# Changing a nanobody against a Rhodobacterales phosphotransferase

The target is a phosphotransferase from Rhodobacterales.

Target sequence: MTSPPDLSGFGTATILHLLTGGFRNEVWKVEIDGKLYVAKSTRRSEAQVNWMTGLMSLAARAGFRTPQLHRSANGTYISGGFTLESYLSGHLCAEGNMPDISRALTAFHQASRALPQRPGFASCADLLTKDVGGDVDMRALPDDLRQKIRRAFAAIADQPVVPVHGDLGEINVLIADGLPPALIDWDESRVDCAFFDLQRLPGVTLSAAEEKASLAFEIATCWQSEAEYSQNLARKLT

Starting nanobody, numbered sequentially: QVQLVESGGGLVQAEGSLRLSCLVSGDVSNIKAMGWYRQAPGKQREFVARIHYYLDPLYADSVRGRFTISKDNSKKTLYLQMGSLQPEDTAVYYCRLWARATYWGQGTQVTVSS

All structures and effects on binding described here are computed predictions rather than measurements.

## Round 1: His52→Met

His52→Met gives a worse predicted binder. In the binder's CDR2 loop, His52 rests against target Ile171 and hydrogen-bonds to its backbone. Methionine cannot supply that bond and lies against target Leu92 instead.

Next door, binder Tyr53 loses its hydrogen bond to target Asn172 and its contact with Ile184. Binder Ser29 also loses a hydrogen bond, while Asp56 gains one. The histidine probably helps seat the loop as well as making its own contact. The starting sequence remains the working design.

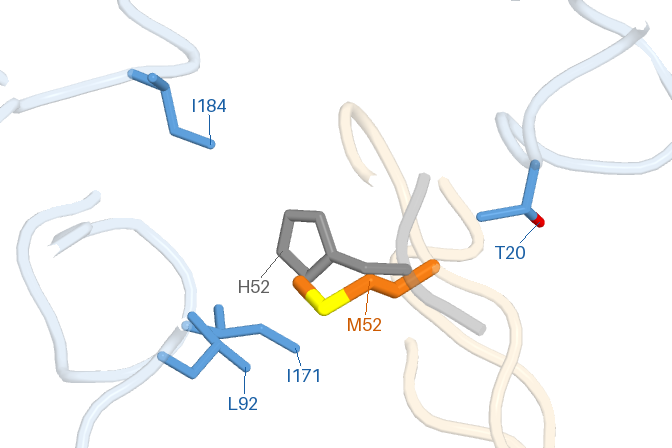
His52→Met, with the old side chain gray, the new one orange, and target Thr20, Leu92, Ile171 and Ile184 blue. Throughout, dashed lines are the polar contacts of just the one model drawn; the description keeps to bonds found in a majority of the models.

## Round 2: Asp27→Glu

The predicted effect of Asp27→Glu on binding, judged against the working design, is neutral. Asp27, in CDR1, only grazes target Ser225, Glu226 and Glu228. The longer glutamate forms a salt bridge with target Arg24.

Meanwhile, binder Tyr53 loses its bond to target Asn172, the backbone of binder Asp56 loses its bond to target Tyr87, and binder Lys71 leaves target Thr20. These losses may offset the new salt bridge. The change is not kept.

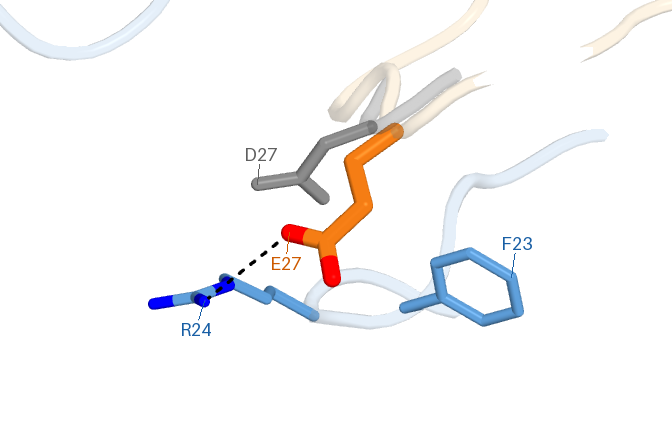
Asp27→Glu near target Phe23 and Arg24, with the old binder overlaid on the new pose.

## Round 3: Asp27→Met and Ser29→Glu

With Asp27→Met and Ser29→Glu, the binder's modelled hold on the target is essentially unchanged. Met27 stays at the fringe, as aspartate does. Further along CDR1, Ser29 touches and hydrogen-bonds to target Glu226, whereas Glu29 lies against target Ser225 and Arg24, forming a salt bridge with the latter.

Binder Asp56 and Lys71 lose the same contacts as in round 2. Reaching target Arg24 again brings no net gain, and neither change is kept.

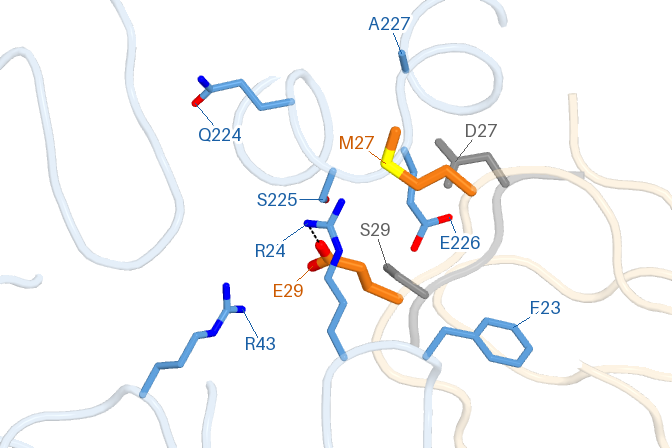
Asp27→Met and Ser29→Glu among target residues including Arg24, Gln224, Ser225 and Glu226.

## Round 4: Tyr54→Asp

Once Tyr54→Asp is made, binding is expected to decrease relative to the working design. This CDR2 tyrosine nestles among target Val38, Leu88, Leu174 and Ile184 and hydrogen-bonds to the backbone of Ser86 and Leu88. Tyrosine suits such a site because it combines a broad nonpolar ring with a polar tip.

Aspartate makes none of these contacts, instead touching target Leu19 and bonding to His17. Binder Tyr53 also loses its links to target Asn172 and Asp185. Vacating the hydrophobic pocket is the likely main cost, and Tyr54 stays.

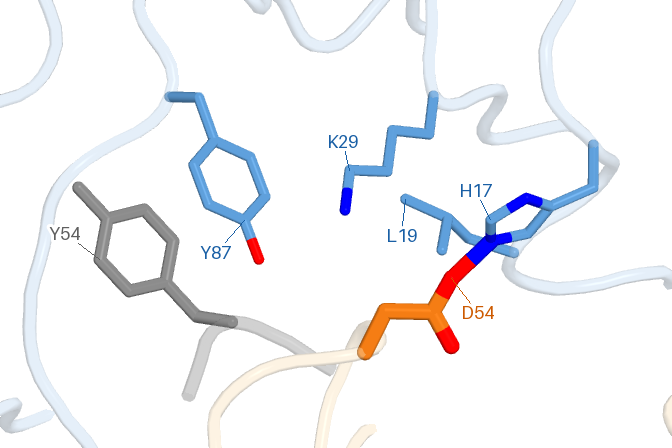
Tyr54→Asp with target His17, Leu19, Lys29 and Tyr87, the old binder superimposed on the new pose.

## Round 5: Asp27→Asn

Modelling suggests that the binder retains its affinity upon Asp27→Asn. The amide removes the charge at nearly the same size, and still only brushes target Ser225 and Glu226. Elsewhere, binder Asp56 trades its backbone bond to target Tyr87 for a hydrogen bond to His17.

Acidic, nonpolar and amide side chains have now all been tolerated at position 27, which suggests that little depends on it. The working design keeps Asp27.

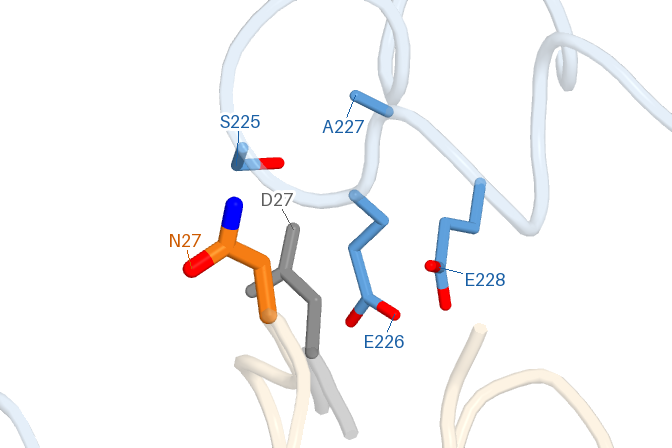
Asp27→Asn beside target Ser225, Glu226, Ala227 and Glu228.

## Round 6: Ser29→Phe

Ser29→Phe brings no appreciable change in predicted binding. Phenylalanine gives up serine's hydrogen bond to target Glu226, but its ring lies against both Glu226 and Cys222. The bond from binder Asp56 to target Tyr87 also disappears. Added surface contact may roughly repay the lost polar interactions. The change is set aside.

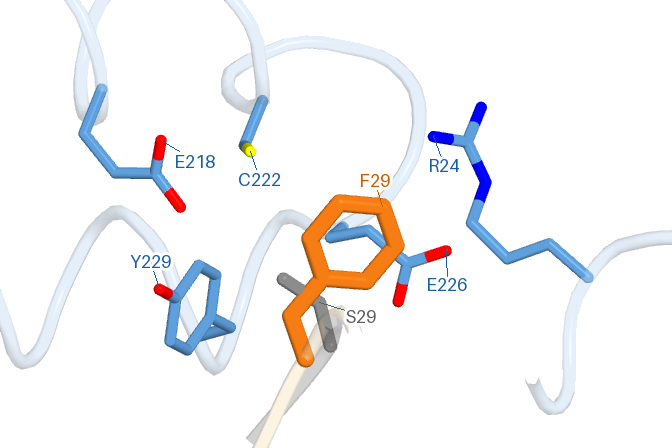
Ser29→Phe near target Arg24, Cys222 and Glu226, with the old binder overlaid on the new pose.

## Round 7: Ala101→Leu

Judged against the working design, the computed effect of Ala101→Leu is neutral. In CDR3, Ala101 touches target Tyr229, and the larger leucine finds no further partner. Binder Asp56 again loses its bond to target Tyr87. Extra hydrophobic bulk seems to offer little where a methyl group already makes the contact, and Ala101 stays.

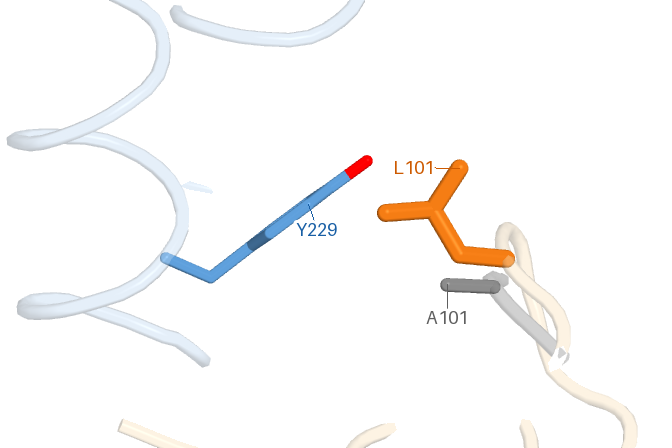
Ala101→Leu next to target Tyr229.

## Round 8: Tyr53→Asp

With Tyr53→Asp, the binder's predicted hold loosens. Tyr53, in CDR2, fits against target Thr20, Ile184 and Asp185 and hydrogen-bonds to Asn172. Aspartate exchanges these interactions for a contact with target Gly21 and puts its negative charge close to that of Asp185.

Binder Tyr54 also loses contact with target Leu174, and binder Arg100 approaches the like-charged target Arg200, though binder Asp56 gains a bond to target His17. Lost ring contacts and charge repulsion probably both contribute. Tyr53 is retained.

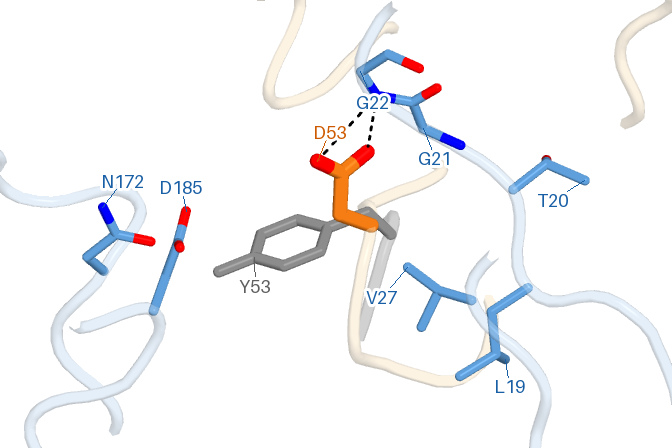
Tyr53→Asp among target residues including Thr20, Gly21, Asn172 and Asp185.

## Round 9: Ser29→Trp

For the Ser29→Trp variant, binding is expected to stay level with the working design. Where serine contacts only target Glu226, tryptophan spreads across Arg24, Ser225 and Glu226 and bonds to the backbone of Ser225. Binder Lys71 gains a bond to the backbone of target Gly21, while binder Tyr53 and Asp56 lose their links to target Thr20 and Tyr87, respectively.

Position 29 appears to accommodate very different side chains without favoring any. Serine stays.

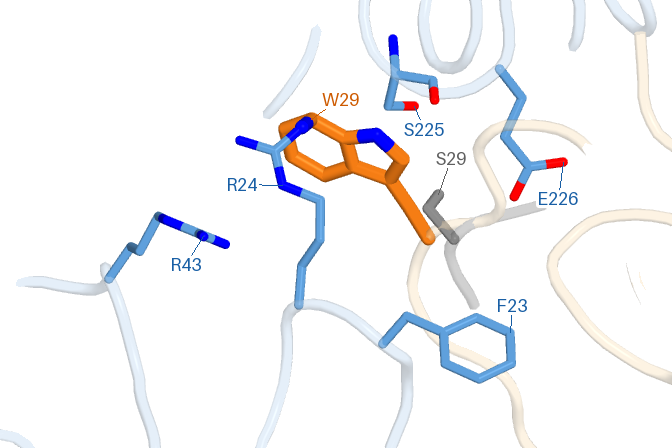
Ser29→Trp with target Phe23, Arg24, Arg43, Ser225 and Glu226.

## Round 10: Ala99→Gly

Modelling suggests that the binder gains affinity upon Ala99→Gly. Neither residue at this CDR3 position makes lasting contact with the target, so local contacts do not explain the result.

Elsewhere, binder Ala33 gains a backbone-to-backbone hydrogen bond with target Gly21, and binder Asp27 moves against target Glu226 despite their like charges. Binder Tyr53, Asp56 and Lys76 lose contacts with target Thr20, Tyr87 and Phe23, respectively. Glycine allows backbone shapes that alanine resists, so it may let the loops settle more favorably. Gly99 enters the working design.

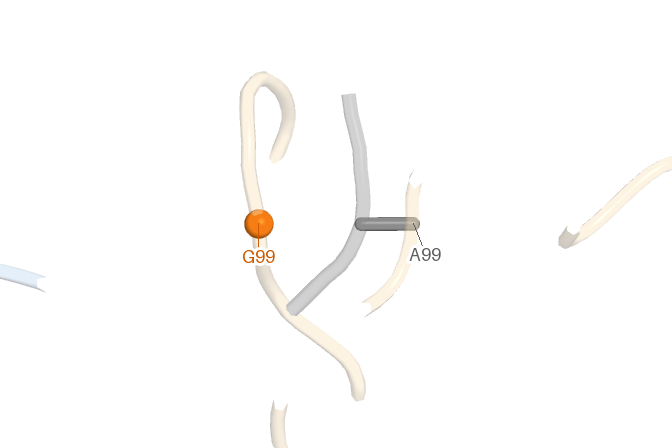
Ala99→Gly, with no target residue near enough to be drawn.

## Round 11: Asn30→Tyr and Asp56→Tyr

Asn30→Tyr and Asp56→Tyr together give a better predicted binder. In CDR1, Asn30 hydrogen-bonds to target Glu226. Tyr30 holds that partner through its backbone and also bonds to target Asp167.

In CDR2, Asp56 enters this round with a salt bridge to target Lys29 and a hydrogen bond to His17. Tyr56 lies against both and hydrogen-bonds to Lys29, trading charge pairing for a broader surface.

Binder Tyr54 and Lys76 gain contacts with target Leu88 and Phe23, respectively, and binder Asp27 no longer crowds target Glu226. Any of these shifts could help, and neither change can be credited alone. Both are carried forward.

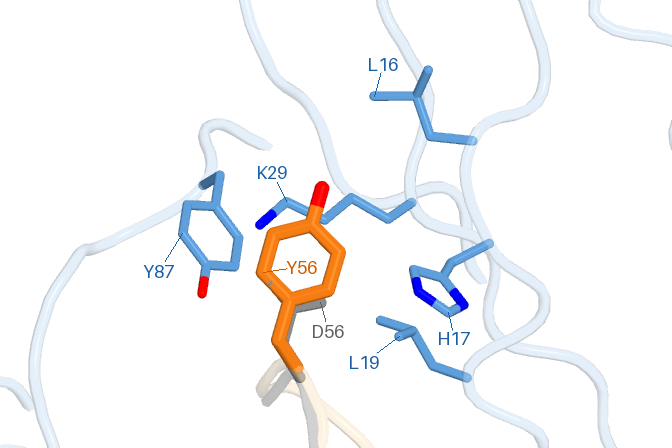
Asp56→Tyr with target Leu16, His17, Leu19, Lys29 and Tyr87.

## Round 12: Arg100→Asn

The predicted effect of Arg100→Asn, judged against the updated working design, is a large reduction in binding. Arg100, in CDR3, forms salt bridges with target Glu188 and Glu218 while lying along Cys222 and Tyr229. Short, neutral asparagine only skims this site.

The losses spread: binder Lys32 gives up its salt bridge to target Asp185, and binder Tyr53 its links to target Asn172 and Ile184, although binder Tyr56 gains contact with target Tyr87. Arginine's reach and charge probably make it an anchor, and it stays.

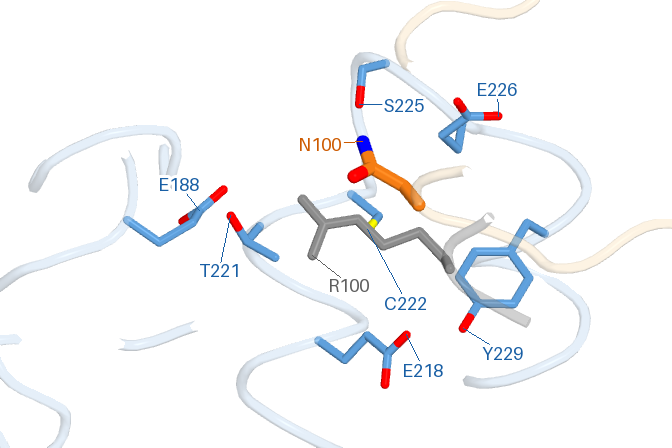
Arg100→Asn among target residues including Glu188, Glu218, Cys222 and Tyr229.

## Round 13: Leu58→Glu

With Leu58→Glu, the binder's modelled hold tightens. Leu58, in CDR2, has no consistent target partner, and glutamate only brushes target His91 and Leu92. A polar side chain may suit this rim position better, but such faint contacts do not account for the gain. Glu58 joins the working design.

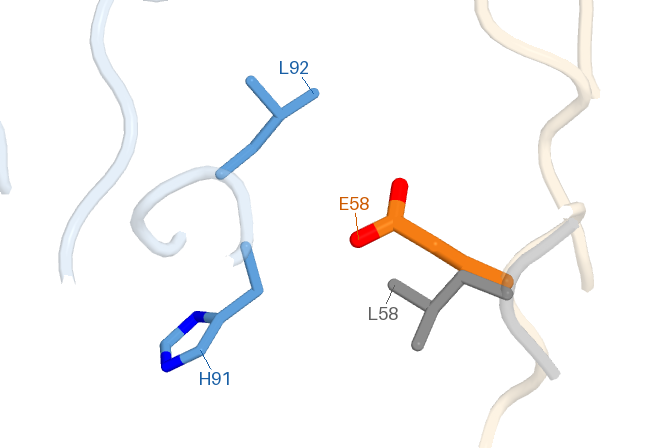
Leu58→Glu near target His91 and Leu92.

## Round 14: Arg100→Trp

Once Arg100→Trp is made, binding is expected to fall far below that of the working design. Tryptophan keeps the contacts with target Cys222 and Tyr229 and touches Glu218, but forms neither salt bridge. The backbone of binder Gln1 also loses its bond to target Glu228.

Since a small and a large neutral residue both fare much worse here, positive charge is probably what is missing. Arg100 is retained.

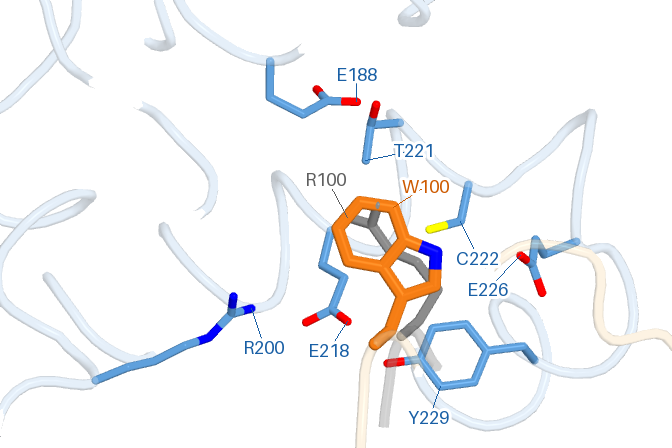
Arg100→Trp among target residues including Glu188, Glu218, Cys222 and Tyr229.

## The resulting design

The best design carries Asn30→Tyr, Asp56→Tyr, Leu58→Glu and Ala99→Gly. It is predicted to bind far better than the starting nanobody, and its interface is modelled with confidence.

Final sequence: QVQLVESGGGLVQAEGSLRLSCLVSGDVSYIKAMGWYRQAPGKQREFVARIHYYLYPEYADSVRGRFTISKDNSKKTLYLQMGSLQPEDTAVYYCRLWGRATYWGQGTQVTVSS

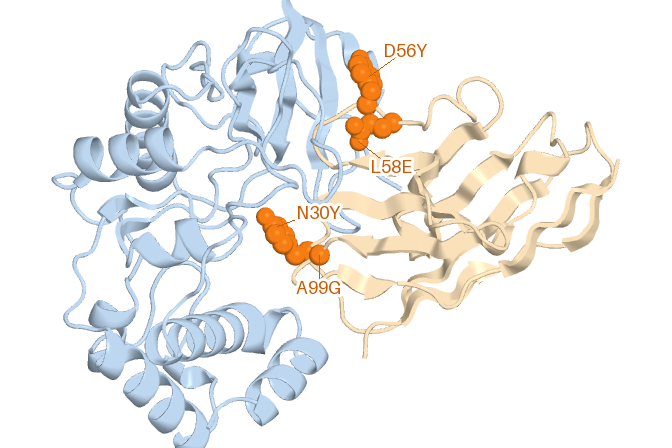
The whole final complex, with the target pale blue, the binder pale orange and the changed side chains as orange spheres.

## What this target wants from a binder

The predictions favor positive charges facing the target's acidic residues, above all binder Arg100 at target Glu188 and Glu218. Binder Lys32 likewise pairs with target Asp167 and Asp185, and binder Arg96 with target Glu95, though neither is varied here.

In CDR2, they favor rings that also hydrogen-bond: His52 at target Ile171, Tyr53 beside target Asn172 and Ile184, and Tyr54 in the hydrophobic pocket. Around this core, they prefer glycine at binder position 99, glutamate at 58, and tyrosines at 30 and 56, tested only as a pair. Positions 27, 29 and 101 tolerate the changes tried without predicted benefit.

The predictions argue against methionine at 52, aspartate at 53 or 54 and, most strongly, giving up the charge at 100, even for a side chain large enough to keep its nonpolar contacts.